Side-chain replacements in a minibinder against the Vibrio cholerae ferric uptake regulation protein

A tyrosine stands out from a helix of the target, the ferric uptake regulation protein of Vibrio cholerae serotype O1, with a leucine, an alanine and an arginine close by. A 92-residue minibinder lays its strands across this patch. All structures and changes in binding described here come from computation, and none has been checked by experiment.

Target sequence: MSDNNQALKDAGLKVTLPRLKILEVLQQPECQHISAEELYKKLIDLGEEIGLATVYRVLNQFDDAGIVTRHHFEGGKSVFELSTQHHHDHLVCLDCGEVIEFSDDVIEQRQKEIAAKYNVQLTNHSLYLYGKCGSDGSCKDNPNAHKPKK

Starting binder sequence: RLLERLRHVEVNLLRGPPDEDAEEDEENLPETIPHDPREPLTPEVIAEMIREHVRRRGSYPKYVEIFEFHPELGSGQFRTQPASDYVPEADQ

Here is the predicted structure of the unmutated complex.
């Protein structure tokens, strides 16, 4: 909680109640990839009186300040997540819509090698992988279908 | 079916430009007025919203922000006008 005030200040944003409440929702584990509309509905459920315009504006401000990252996944809907210092990529199951975060050092190194081949210093990347649940699409009926194997 | 896909419309009455921080005092808080997207949002409707705001809050909102959100796209649009375009401050 006290860290949220400092996070806003560090990003150059004045601390306001709507900004704090939205940041608190974004930090919930179940809200890791959330649309503006879903966040608005969550705030209503928590008894907050924050309009959708305010939610959308704050999310845009957080994106501009680097507090959140906006994603446009296949299907057209924009979602937001808290930015981290640790980069991750996204694997999307088209059958159930689950978004799986991953990071892989071999992929990272290969991307740098490709950029160097063309005399480009790589400064950023975004990788979105889209697929289906196995050969039969059964993940729609199994919420644990995409748990990583050890 | 079209009604199930209608945009979300809000009129926000603001003390300062919308890209500034929110008001800290309860008396200076922005007022959000949902608007039925099936009804026209005319200048007269906005003017009455401004007059009612002044009656309730005792202060003139310097800006009117119209927000339209399109749920199927997950995106919204803002239009901001001085409140004086609808109701001059001197009349309040």
């Amino acid at each position: 909680m006290s860290d949220n005030n400092q996070a806003l200040k560090d990003a150059g944003l004045k601390v306001t109640l709507p900004r704090l409440k939205i940041l608190e929702v974004l930090q919930q584990p179940e809200c890791q990839h959330i649309s503006a509309e879903e966040l608005y509905k969550k705030l209503i459920d928590l008894g907050e009186e924050i309009g959708l315009a305010t939610v959308y504006r704050v999310l845009n401000q957080f994106d501009d300040a680097g507090i959140v990252t906006r994603h446009h996944f296949e299907g057209g809907k924009s979602v937001f997540e808290l930015s981290t210092q640790h980069h991750h990529d996204h694997l999307v199951c088209l059958d159930c819509g689950e978004v799986i975060e991953f990071s892989d050092d071999v992929i990272e190194q290969r991307q740098k090698e490709i950029a160097a081949k063309y005399n480009v210093q790589l400064t950023n990347h975004s990788l979105y992988l889209y697929g289906k649940c196995g050969s039969d699409g059964s993940c729609k009926d199994n919420p644990n279908a995409h748990k990583p194997k050890k | 079916r079209l009604l199930e896909r209608l945009r979300h419309v809000e009129v926000n009455l603001l003390r300062g430009p919308p890209d500034e921080d929110a008001e800290e005092d309860e008396e200076n808080l922005p007022e959000t007025i949902p608007h039925d997207p099936r009804e026209p949002l005319t200048p007269e409707v906005i003017a009455e919203m401004i007059r009612e705001h002044v009656r309730r809050r005792g202060s003139y909102p310097k800006y009117v922000e119209i927000f339209e959100f399109h749920p199927e796209l997950g995106s919204g649009q803002f239009r901001t006008q001085p409140a004086s375009d609808y109701v001059p401050e001197a009349d309040q």

The tyrosine is target Y56, which meets binder F67, F69, G76 and F78. Each round makes one or more replacements in the baseline, meaning the best binder so far, and is judged against it.

Round 1 makes F78Q, replacing a ring that rests on target A53, Y56 and R57. The variant is predicted to bind worse and is dropped. It has no reliable modelled pose, but polar glutamine is probably a poor substitute for a broad hydrophobic face.

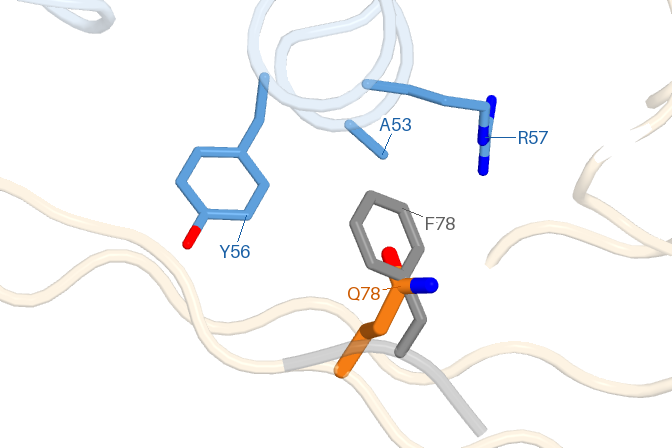
F78Q with target A53, Y56 and R57, showing the old side chain in gray, the new one in orange and target residues in blue. Throughout, dashed lines are the polar contacts of just the one model drawn; only those that persist from model to model count as bonds in the text.

Round 2 combines E10Y and N12Y. Binder E10 lies against target G51 and L52 and hydrogen-bonds to the backbone of L52 and A53, while binder N12 only grazes A53. The pair is predicted to be severely damaging, and the baseline stands. No dependable pose emerges. Two large rings may crowd the first strand, though neither can be blamed individually.

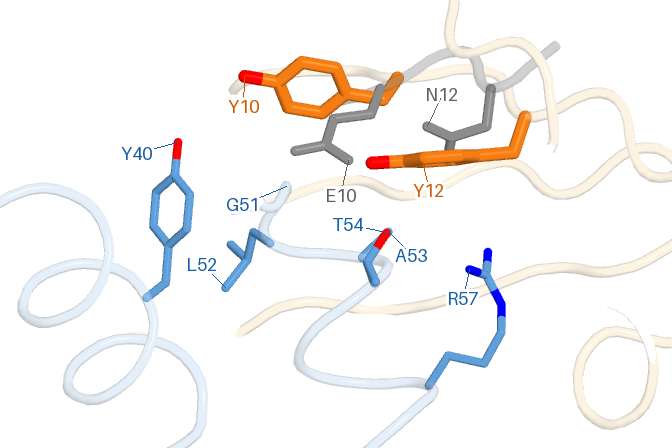
E10Y and N12Y with target Y40, G51, L52, A53, T54 and R57.

Round 3 tries G76Y, at a glycine whose backbone hydrogen-bonds to target Y56. This is predicted to impair binding and is not kept. The binder cannot be placed with confidence, perhaps because a strand so close to Y56 leaves little room for a ring.

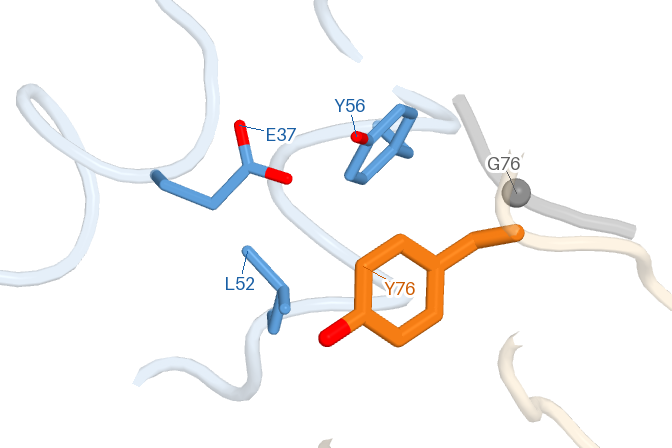
G76Y with target E37, L52 and Y56.

Round 4 pairs E10Y, at the glutamate bonded to the target backbone, with D21A, at a loop aspartate touching target K14. Together they are predicted to be tolerated, without a gain that would change the baseline. Binder Y10 touches only target L52, and A21 has no lasting contact. Binder H8 leaves target Y40 and L52, while binder E23 gains a salt bridge to target R19 and binder L29 meets target E49. These gains may offset the losses. The result casts suspicion on N12Y in round 2, although D21A clouds the comparison.

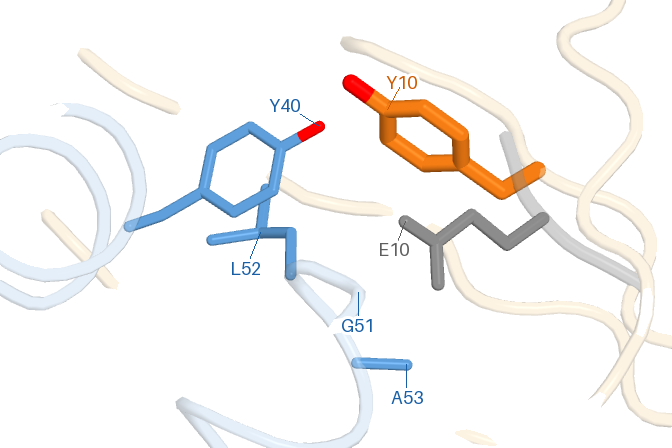
E10Y with target Y40, G51, L52 and A53.

Round 5 makes H8D and Q81L. Binder H8 sits against target Y40 and L52, whereas Q81 has no regular partner. The replacements are predicted to be harmless but bring no benefit, so neither is retained. Neither new residue holds a target contact, and binder E10 loses its hold on target G51 and L52. Compensation may come from binder L6 reaching target Y40 and binder R7 pairing with target E37, albeit near the like charge of target K41.

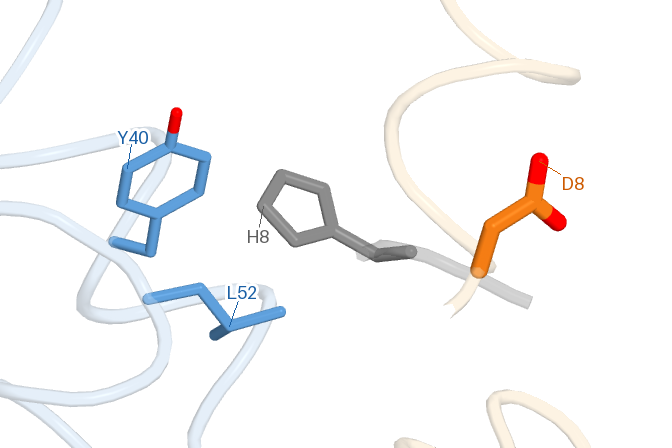
H8D with target Y40 and L52.

Round 6 returns to the glycine bonded to target Y56 with G76I. It is predicted, with some doubt, to destabilize the complex, and glycine stays. Isoleucine touches Y56, but the hydrogen bond disappears, binder F69 and F78 both lose Y56, and F78 also loses target R57. Binder E24 picks up target T16. As with tyrosine, added bulk here seems to interfere with the fit around Y56.

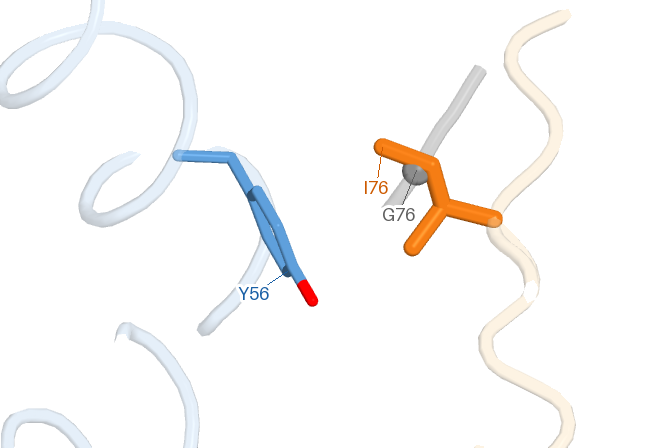
G76I with target Y56.

In round 7, E10D shortens the side chain that reaches target G51, L52 and A53. The prediction is that this is probably harmful, and it is set aside. D10 has no persistent contact and the binder shifts, separating its H8 from target Y40 and L52 and its F67 from L52, while the backbone of binder L73 bonds to target S78. Aspartate may be too short to reach L52, which both glutamate and tyrosine touch.

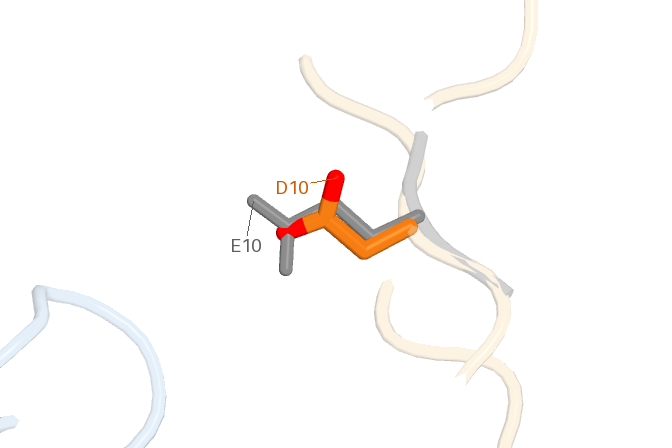
E10D, with the old binder laid onto the new pose and no target residue near enough to draw.

Round 8 combines F67V and F78W. Both original rings contact target A53 and Y56, with F67 also on L52 and F78 on R57. This design is predicted to bind worse and is discarded. In a shifted pose, V67 merely brushes A53, W78 keeps only Y56, and binder F69 loses Y56. New polar contacts from binder E23 to target T16, R57 and Q61 apparently cannot repay the lost packing, for which either replacement could be responsible.

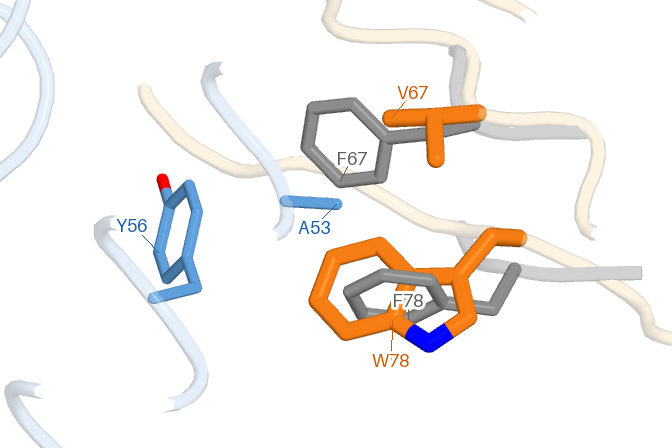
F67V and F78W with target A53 and Y56, the old binder laid onto the new pose.

Round 9 makes L73T in a binder loop, where leucine skims target G76, K77 and S78. The replacement is predicted to improve binding and enters the baseline. The T73 backbone hydrogen-bonds to target S78, including a backbone-to-backbone link. Since the bonding uses the binder's main chain, the smaller, more polar threonine probably acts by letting the loop settle against the target.

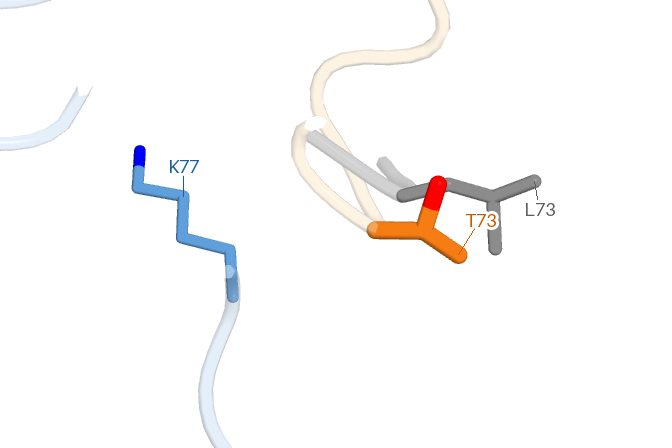
L73T with target K77.

Round 10 introduces F67K at the ring covering target L52, A53 and Y56. It is predicted to destabilize the complex greatly, so F67 remains. No trustworthy pose is found. A likely cause is the cost of putting a charge on a nonpolar patch while removing its aromatic cover.

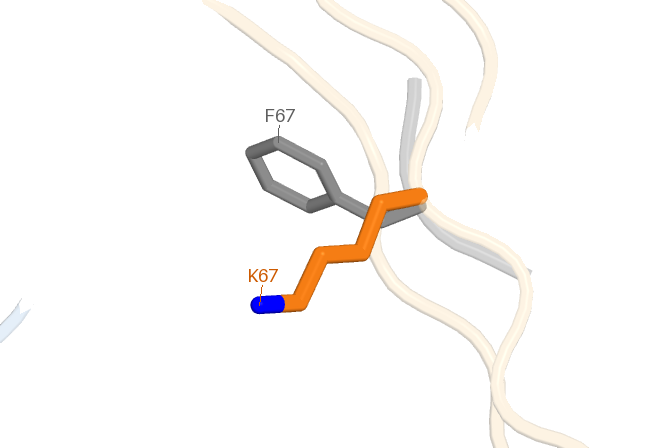
F67K, with the old binder superposed on the new pose and no target residue within drawing range.

Round 11 tests F78V, again at the ring on target A53, Y56 and R57. Binding is predicted to be far worse, and the variant is rejected. Its pose is uncertain, but together with F78Q it suggests that the position needs the reach and flat surface of a ring, which hydrophobicity alone does not supply.

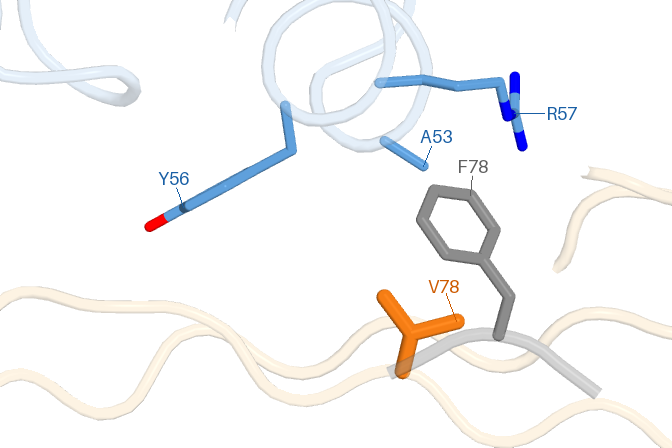
F78V with target A53, Y56 and R57.

Round 12 applies E65D to the glutamate that forms a salt bridge with target R57. The change is predicted to be neutral, and the baseline keeps E65. Aspartate makes the same bridge, so charge seems to matter more than length here.

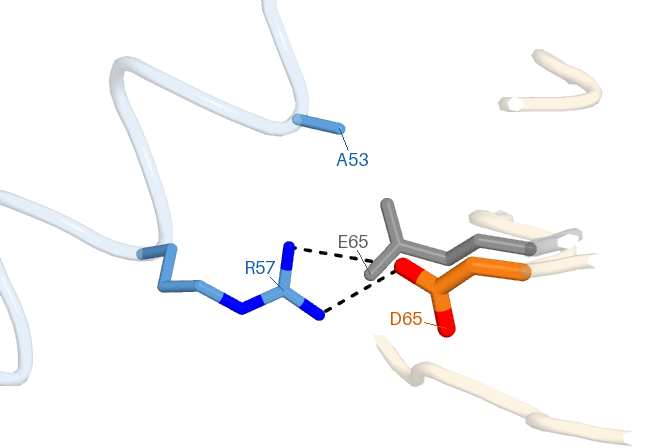
E65D with target A53 and R57.

Round 13 joins E24A, at a loop residue with no stable contact, to F69Y, at a ring lying on target A36, E37, L52 and Y56. The pair is predicted to be advantageous, and both are carried forward. Y69 preserves the packing and adds a hydrogen bond to the backbone of target E37, while A24 stays free. Binder D21 gains a salt bridge with target K14, and binder R5 nears the like-charged target K77. The new hydroxyl is a plausible cause, but its effect is not separated from that of E24A.

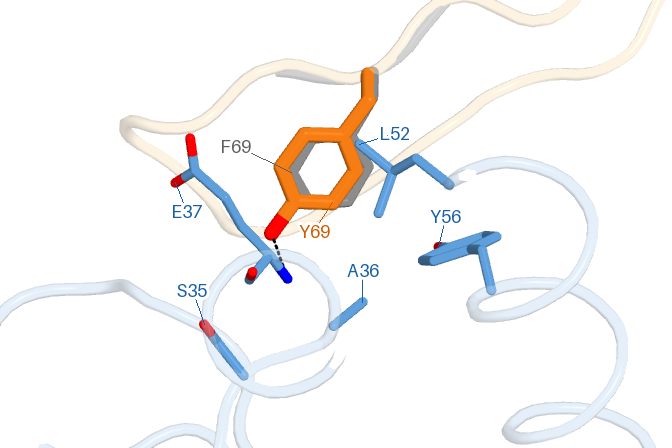
F69Y with target S35, A36, E37, L52 and Y56.

Round 14 makes N12L, where asparagine now lightly touches target A53 and R57. This is predicted to be slightly helpful and joins the baseline. Leucine nestles against A53, and binder R5 no longer sits near target K77. A medium-sized nonpolar side chain probably suits the alanine methyl group, whereas the tyrosine of round 2 may be too large.

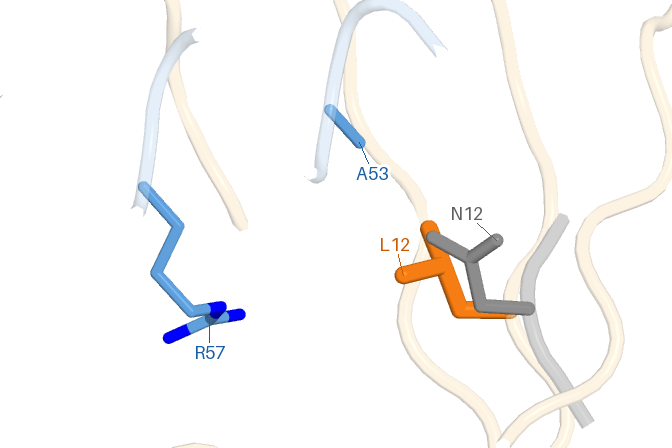
N12L with target A53 and R57.

Round 15 tries E23D, at a loop glutamate in marginal contact with target T16. Predicted binding is essentially unchanged, and the replacement is not adopted. D23 forms a salt bridge with target K14, and the backbones of binder E20 and A22 bond to target Q61 and R19, respectively. E20 also approaches target D64, and that repulsion may cancel the gains.

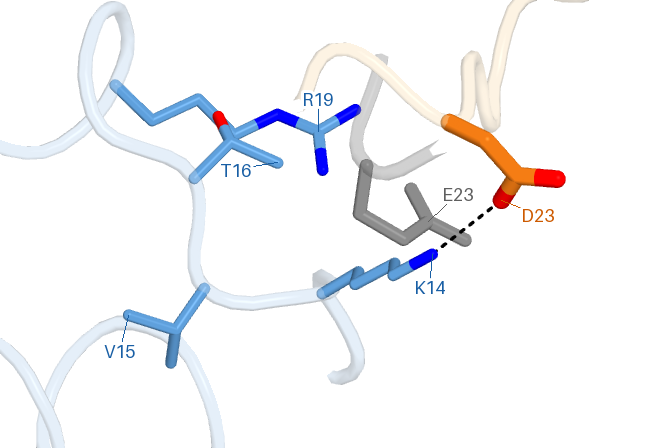
E23D with target K14, V15, T16 and R19.

The best design overall is that of round 14, carrying N12L, E24A, F69Y and L73T. It is predicted to bind far better than the starting binder, with moderate confidence in the modelled interface.

Final binder sequence: RLLERLRHVEVLLLRGPPDEDAEADEENLPETIPHDPREPLTPEVIAEMIREHVRRRGSYPKYVEIFEYHPETGSGQFRTQPASDYVPEADQ

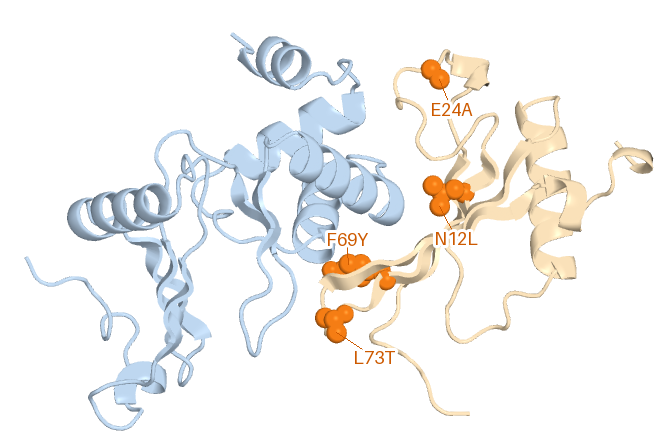
The whole final complex, with the target in pale blue, the binder in pale orange and side chains that differ from the start as orange spheres.

The predictions favor an aromatic cover over target L52, A53 and Y56, with phenylalanine at binder positions 67 and 78 and glycine at 76 bonding to Y56 through its backbone. Tyrosine at 69, tested only alongside E24A, extends that cover and bonds to the backbone of target E37. Around this core they favor threonine at 73 beside target S78, leucine at 12 on target A53 by a small margin, and enough length at 10 to reach target L52, as glutamate has. Either acid at 65 pairs with target R57, and binder positions 8, 21 and 23 appear more forgiving. The replacements to avoid are lysine at 67, small or polar residues at 78, bulk at 76, probably aspartate at 10, and the combinations of F67V with F78W and E10Y with N12Y.